A binder for this target, a CubicO group peptidase (beta-lactamase class C family) from Hyphomicrobiales, must cover a surface where oily and charged side chains lie close together. Burying the oily ones pushes water aside, yet any charge buried with them needs a new partner. The design facing this problem is an 85-residue minibinder. All structures and outcomes here are computed predictions, untested by experiment.

Target sequence: MTDLLDGQVSLSLGGDAFTLAPTLGAAMALCRAHQSFGALIDKLEAYDLPAAIDVTRAGIGLPAPGDLDARVYAAGVMNIAPDLIRFVILLANGGRSPKAEAEDKPGSRPFDA

Starting binder: PERYRVFVYPEGGNLDIYVRRLSDGSIEAFAIPAPDVKDSPPQIFDFSDAPPVVVFAVPTLDGRSPARVAVYLDDDGNLRVRRLN

Predicted starting complex, target first:
């Protein structure tokens, strides 16, 4: 049924799934409100509820549920922060996941002369 | 001493791993192909430069032998990620 496009993050709030889309509009809104992606990640790691709500709302876009603030609170910032942090990292990477290339290349061993 | 936070996202046949250095907030990203790994909730680990390694496990589709993964600093101080099995 639903596969995530590259850079999208699925977020569960009380058993309901939402897709966070890494749009330029989300990136600009979050940087405008929180100064930088790094500062925003710091807030999320500190479990800042307003920051968590801002990231969730920016990722969902319009239309957003009218009770979104309550859903984020009820889901627990500690529980969802890792997904929100991932989303902000993807925004900081231009809305894309890192490529699956040789993180530890088997073929990077020295050749014999 | 340096401290690092590791974020592990097992999904879609990959392990997406981000390592944040806590002193300045910089992040390195790694993606390990792992088609045998089960989609599972994100995991977070801390490690320091003493010892400069953390090892963790991610469930596999067969439910028997989890993927064991190390995040570590090499001799030059560079972050590395390696699956052990």

The binder lays its strands across the target's helices and a neighbouring loop. Each trial edits the running best, which begins as the starting design.

## Trial 1: positions 11 and 31

Glu11Trp replaces a binder residue salt-bridged to target Arg86, while Ala31Leu enlarges one that grazes the target loop from Pro98 to Glu101. Does predicted binding drop?

Yes, steeply, and no reliable complex emerges. Losing the charge pair or crowding the loop could each explain it.

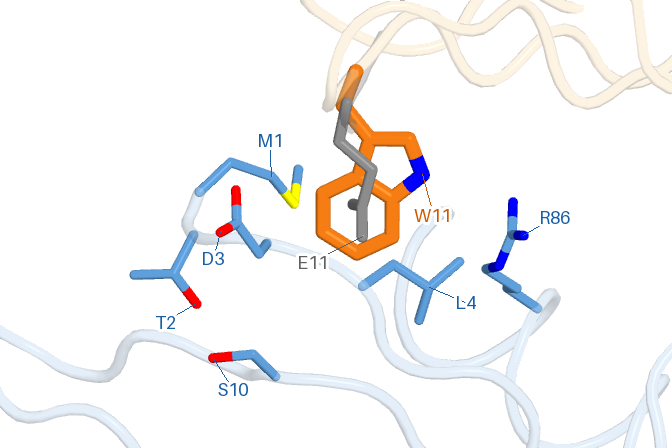
Glu11Trp is shown with target residues including Arg86, with the old side chain gray, the new one orange and the target blue. Only one of the repeated predictions is pictured each time, with dashes for its possible hydrogen bonds; some don't hold up in repeat predictions, and the text doesn't count them.

## Trial 2: position 45

Phe45Leu shrinks a residue in the binder's fourth strand that has no lasting contact with the target. Should this count as a predicted gain in binding?

Yes, it gains, and Phe45Leu is carried forward. The leucine has no lasting target contact either, so the interface offers no explanation.

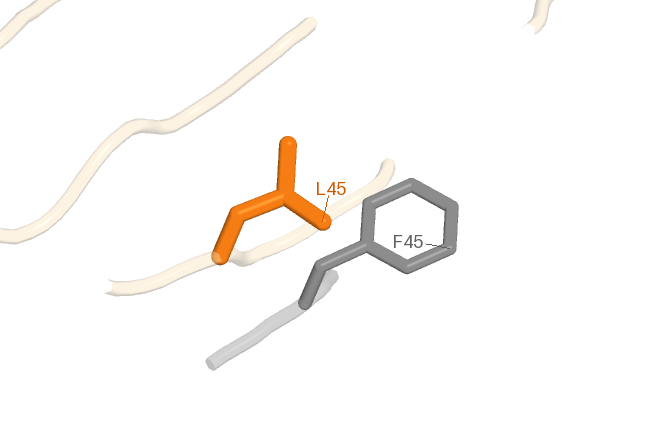
Phe45Leu is shown, with no target residue near enough to draw.

## Trial 3: positions 27 and 30

Ile27Thr and Phe30Val alter the third strand, where the isoleucine rests on target Ile89 and the phenylalanine on target Glu101. Is this variant predicted to bind worse than the running best?

Yes, far worse, with no dependable placement. Both edits remove nonpolar surface, which may leave the strand too little to hold on with.

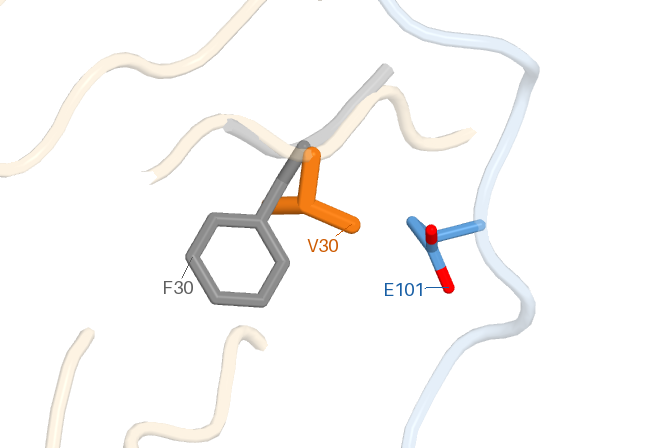
Phe30Val is shown near target Glu101, overlaid on the earlier design's pose.

## Trial 4: positions 53 and 81

Val53Ile enlarges a contact with target Phe111, and Val81Arg puts a charge where valine brushes target Glu103 and Asp104. Would you expect a stronger or weaker binder?

Weaker, in the prediction. Ile53 reaches target Pro110 as well, and Arg81 forms salt bridges with target Glu101 and Asp104. However, the binder shifts, and its Pro42 leaves target Pro82. Exposed salt bridges compete with water and may not repay such a rearrangement.

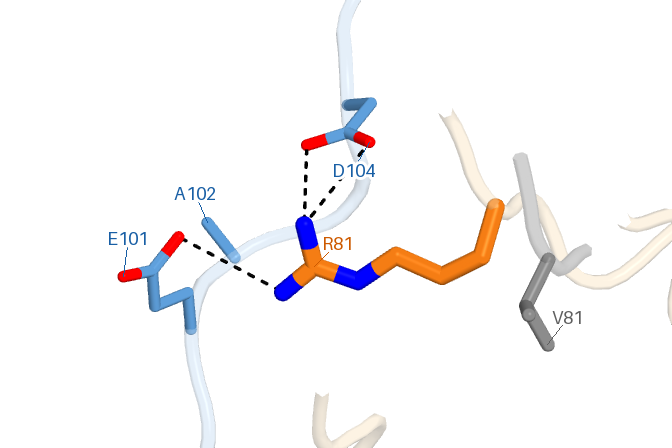
Val81Arg is shown with target Glu101, Ala102 and Asp104.

## Trial 5: position 20

Arg20Tyr replaces a second-strand arginine that pairs with target Asp42 and Glu45, hydrogen-bonds to the backbone of target Gly38 and lies against target Ile41. Does modelled binding fall?

Yes, sharply, and the binder finds no convincing position. Tyrosine can hydrogen-bond, but this acidic patch probably needs the positive charge.

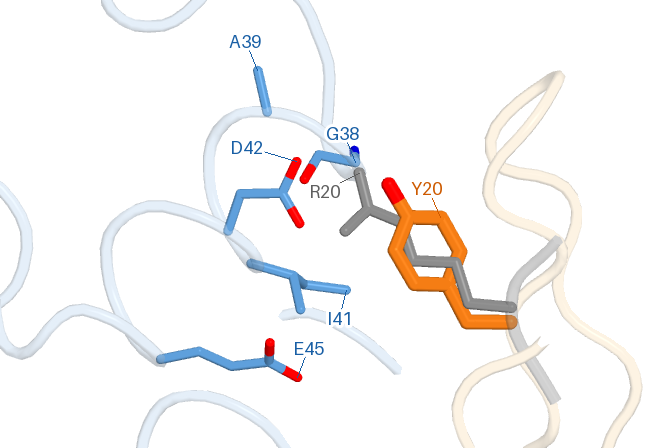
Arg20Tyr is shown with target Gly38, Ile41, Asp42 and Glu45.

## Trial 6: positions 9 and 18

Tyr9Phe and Tyr18Phe each remove a hydroxyl. Binder Tyr9 lies against target Pro82 and Arg86 and hydrogen-bonds to their backbone, while Tyr18 covers target Ile89 and Pro98. Is this a predicted gain in binding?

No, it is a large loss, leaving the complex uncertain. The hydrogen bonds of Tyr9 are the natural suspect, though this pair cannot separate the edits.

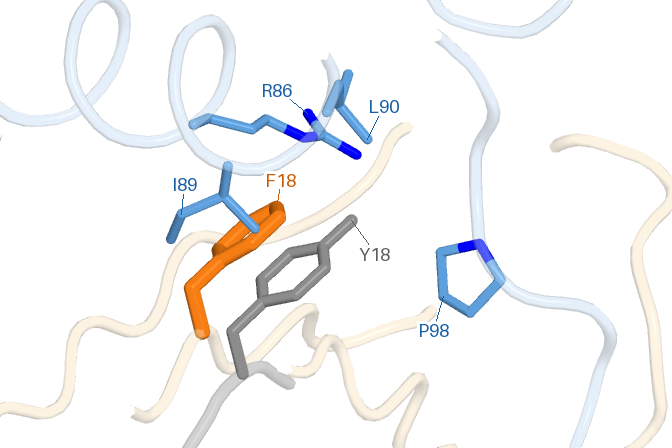
Tyr18Phe is shown with target Arg86, Ile89, Leu90 and Pro98, overlaid on the earlier design's pose.

## Trial 7: positions 55 and 75

Val55Ile changes a binder residue with no regular target contact. Asp75Glu lengthens a loop residue paired with target Arg109 and close to the like-charged Asp112. Is computed binding worse than for the running best?

Yes, worse. Glu75 loses the salt bridge, Ile55 gains no contact, and binder Arg20 stops pressing against target Gly38. Keeping a charge may not be enough when its reach changes.

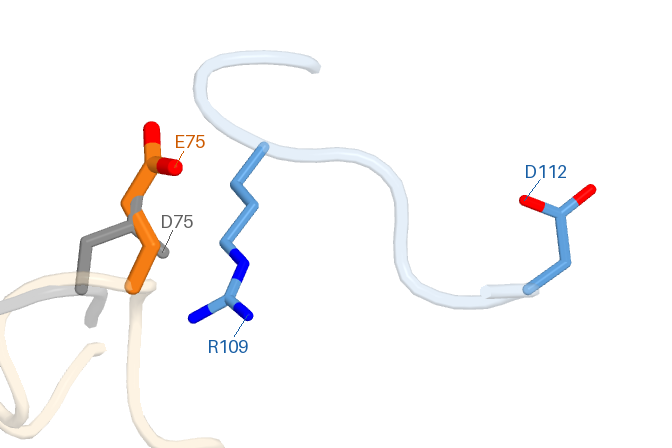
Asp75Glu is shown with target Arg109 and Asp112.

## Trial 8: positions 5 and 7

Arg5Leu removes a first-strand salt bridge to target Glu45. Phe7Tyr adds a hydroxyl to a ring lying against target Glu45, Ile85 and Ile89. Would the predicted binder be stronger or weaker?

Much weaker, with no trustworthy pose. Glu45 loses a partner and a polar group may be forced among isoleucines, and either could be costly.

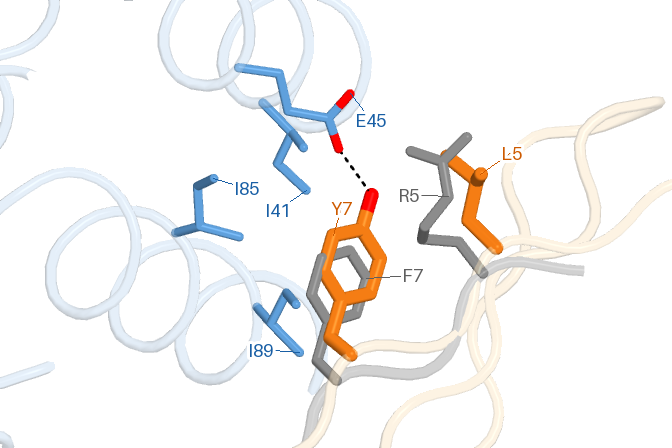
Arg5Leu and Phe7Tyr are shown with target Ile41, Glu45, Ile85 and Ile89.

## Trial 9: position 9

Tyr9Met, made alone, puts a flexible chain in place of the tyrosine that contacts target Pro82 and Arg86. Does predicted binding decline?

Yes, greatly, and the placement becomes unreliable. Methionine offers neither a flat ring nor a hydroxyl for the target backbone, so one or both probably matter.

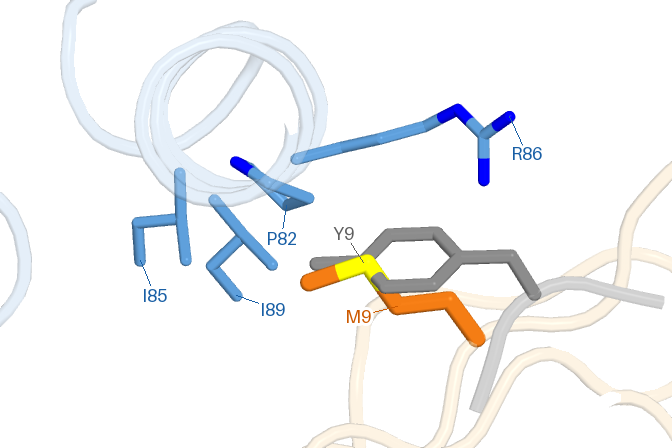
Tyr9Met is shown with target Pro82, Ile85, Arg86 and Ile89.

## Trial 10: position 27

Ile27Glu introduces an acid where the binder meets target Ile89. Should we expect a gain in binding?

No, predicted binding suffers badly, and no clear complex forms. A carboxylate against a hydrocarbon would give up water for little return. A need for a nonpolar residue here also fits the threonine variant in trial 3.

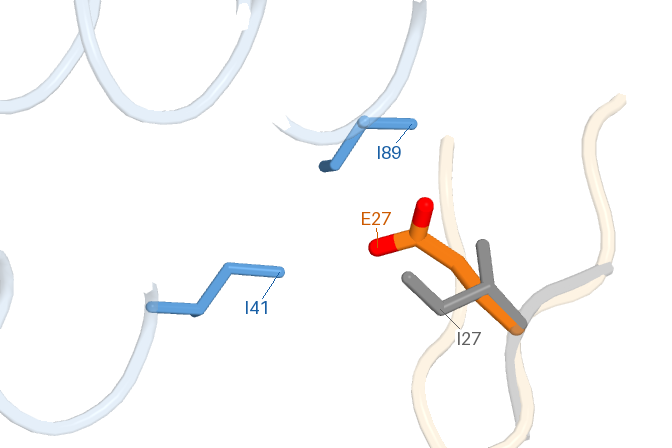
Ile27Glu is shown with target Ile41 and Ile89, overlaid on the earlier design's pose.

## Trial 11: positions 9 and 75

Tyr9Phe removes the hydroxyl that bonds to the target backbone, and Asp75Leu removes the charge paired with target Arg109. Is the variant worse at binding in the prediction?

Yes, far worse, without a credible pose. Asp75Leu may contribute, but every variant lacking the Tyr9 hydroxyl has fared badly, which suggests that it helps position the binder.

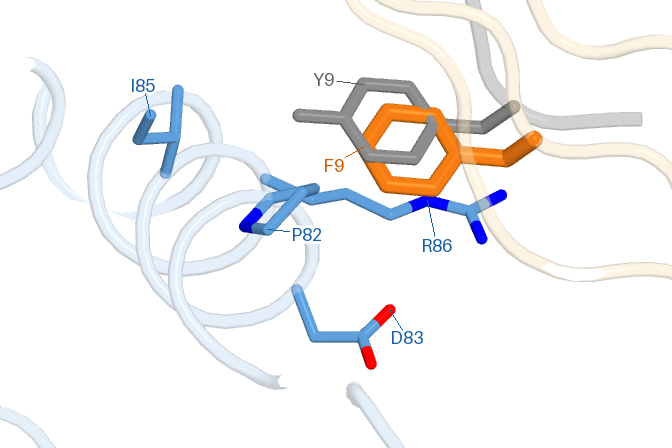
Tyr9Phe is shown with target Pro82, Asp83, Ile85 and Arg86.

## Trial 12: positions 18 and 33

Tyr18Phe returns at the ring covering target Ile89 and Pro98. It comes with Pro33Arg, at a third-strand position that has no persistent target contact in the running best. Would you call the modelled result stronger or weaker?

Stronger, and both edits are kept. Phe18 retains the ring's contacts, while Arg33 makes no lasting ones. Binder Ala29 now meets target Ala100 and forms a backbone hydrogen bond with target Glu101, and binder Ile32 reaches target Glu103. Neither edit can take sole credit, but the Tyr18 hydroxyl looks dispensable, pointing back to Tyr9Phe in trial 6.

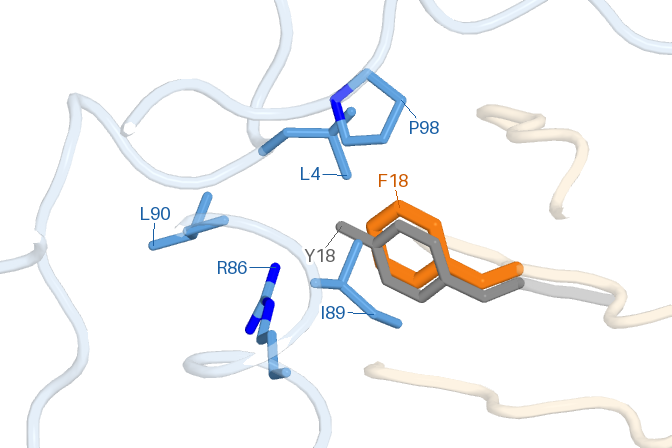
Tyr18Phe is shown with target residues including Arg86, Ile89, Leu90 and Pro98.

## Trial 13: positions 14 and 70

Asn14His changes a binder residue without a stable target contact, and Ala70Val enlarges one touching target Phe111. Does computed binding drop?

Yes, by a wide margin. Val70 still touches Phe111 and His14 gains nothing, but the binder moves. Its Tyr72 and Arg80 lose target Asp104, and its Ala29 loses target Ala100. Added bulk may be responsible, though the contacts do not show how.

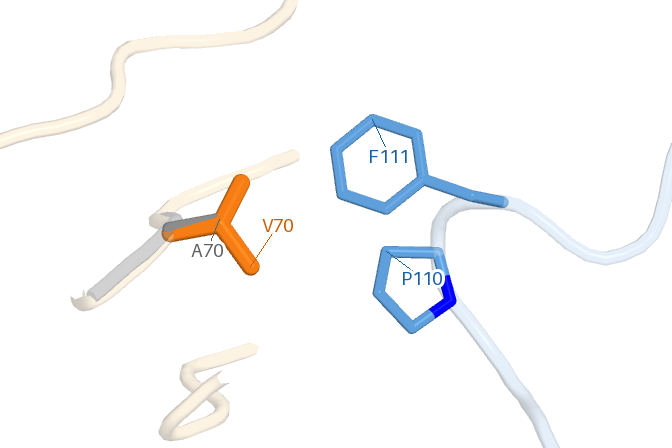
Ala70Val is shown with target Pro110 and Phe111.

## Trial 14: positions 75 and 82

Asp75Thr alters a binder loop residue that no longer holds a target contact, and Arg82Lys shortens one lying against target Pro106. Is this a predicted gain in binding?

No, it is about neutral, and the running best stays. Thr75 remains unengaged and Lys82 just brushes target Asp104. The pose shifts, and binder Ala29 loses its contacts with target Ala100 and Glu101, while binder Glu28 moves away from that like-charged glutamate. The losses and the relief may roughly cancel.

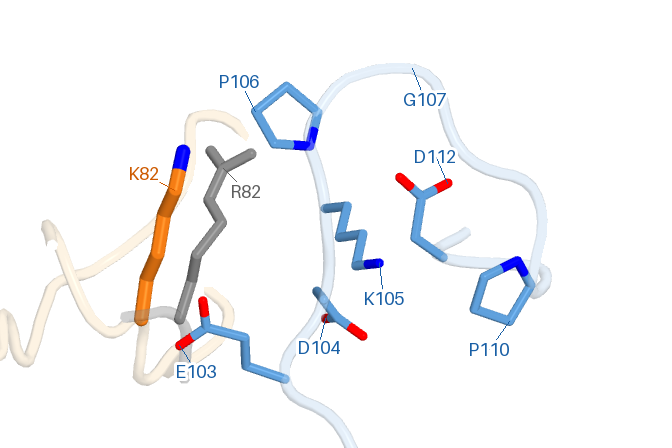
Arg82Lys is shown with target residues including Asp104 and Pro106.

## Trial 15: positions 29 and 38

Ala29Leu enlarges a residue that touches target Pro98 and Ala100 and shares a backbone hydrogen bond with target Glu101. Lys38Ala trims a binder loop residue with no sustained target contact. Is predicted binding worse than for the running best?

No, it is far better, and both edits are kept. Leu29 nestles against target Ile89, Asn93 and Pro98, while Ala38 stays out of contact. The binder shifts, giving up target Glu101 and Glu103, as its Asp16 and Ala31 settle onto target Pro98 and its Phe18 onto target Arg86. Leucine plausibly fills space between helix and loop, although Lys38Ala may share the credit.

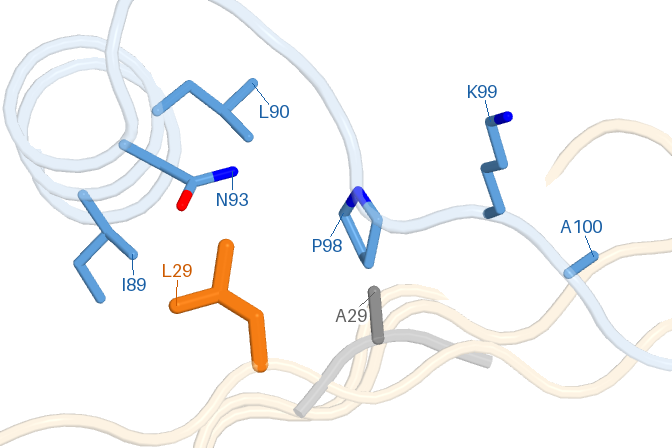
Ala29Leu is shown with target residues including Ile89, Asn93 and Pro98.

## Trial 16: positions 16 and 29

Asp16Met replaces a second-strand acid that pairs with target Arg86 and touches target Pro98. Leu29Asp puts an acid against target Ile89, Asn93 and Pro98. Would you expect stronger or weaker binding?

Far weaker, by prediction, with no settled pose. The edits remove a charge that has a partner and add one in largely nonpolar surroundings, so either could be responsible.

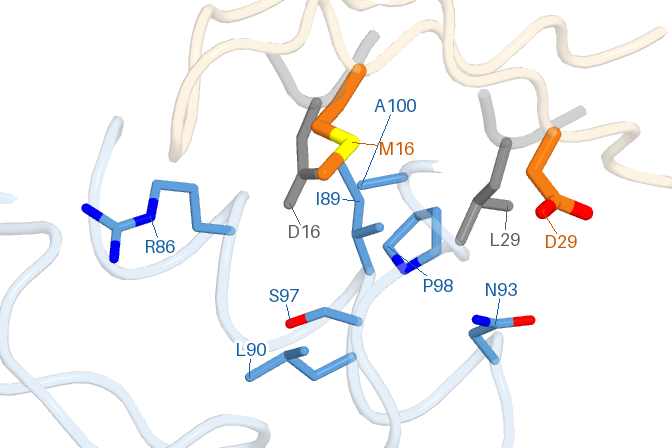
Asp16Met and Leu29Asp are shown with target residues including Arg86, Ile89, Asn93 and Pro98.

## Trial 17: positions 14 and 16

Asn14Gly removes a binder side chain that skims target Ala100, and Asp16Glu lengthens the acid beside target Arg86 and Pro98. Does predicted binding fall?

Yes, heavily, and the complex is again uncertain. Glutamate may be too long for the space, or glycine may loosen the strand.

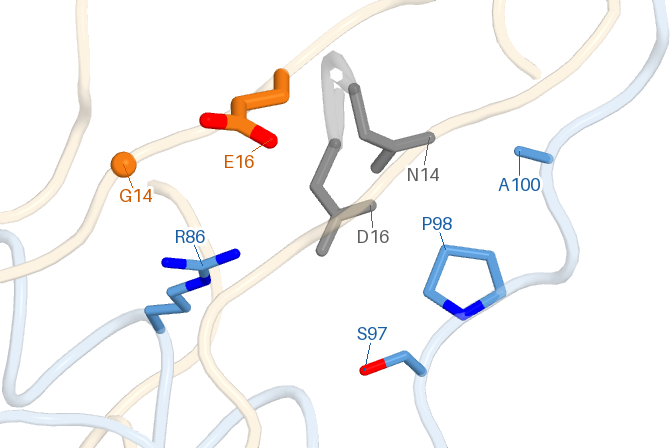
Asn14Gly and Asp16Glu are shown with target Arg86, Ser97, Pro98 and Ala100, overlaid on the earlier design's pose.

## What this target wants

The best design overall comes from trial 15 and carries Tyr18Phe, Ala29Leu, Pro33Arg, Lys38Ala and Phe45Leu. Its interface is modelled with confidence, and its predicted binding is far better than at the start.

Final binder: PERYRVFVYPEGGNLDIFVRRLSDGSIELFAIRAPDVADSPPQILDFSDAPPVVVFAVPTLDGRSPARVAVYLDDDGNLRVRRLN

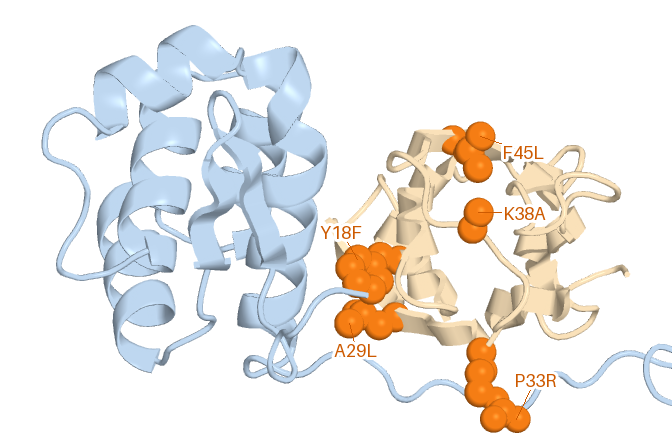
The whole final complex is shown with the target pale blue, the binder pale orange and the side chains that differ from the start as orange spheres.

The predictions favor a nonpolar centre, with binder Phe7, Phe18, Ile27 and Leu29 gathered around target Ile89. Binder Phe18, Leu29 and Ala31 also cover target Pro98. At target Pro82 they favor tyrosine at binder position 9, offering both a ring and a hydrogen bond to the backbone, with binder Pro42 and Ile44 alongside.

Around that centre, the favored designs match the target's charges. Binder Arg5 and Arg20 face the acidic patch of Asp42 and Glu45, and binder Glu11 and Asp16 face Arg86. Single edits support Tyr9, Arg20 and Ile27 most directly, while the case for the others rests on contacts and paired edits.

The predictions argue against placing polar or charged groups against target Ile89, removing the Tyr9 hydroxyl, or disturbing the charge pairs in the binder's first two strands. They give little encouragement to seeking extra salt bridges with the acidic loop around target Glu101 and Asp104, which the best design largely leaves alone.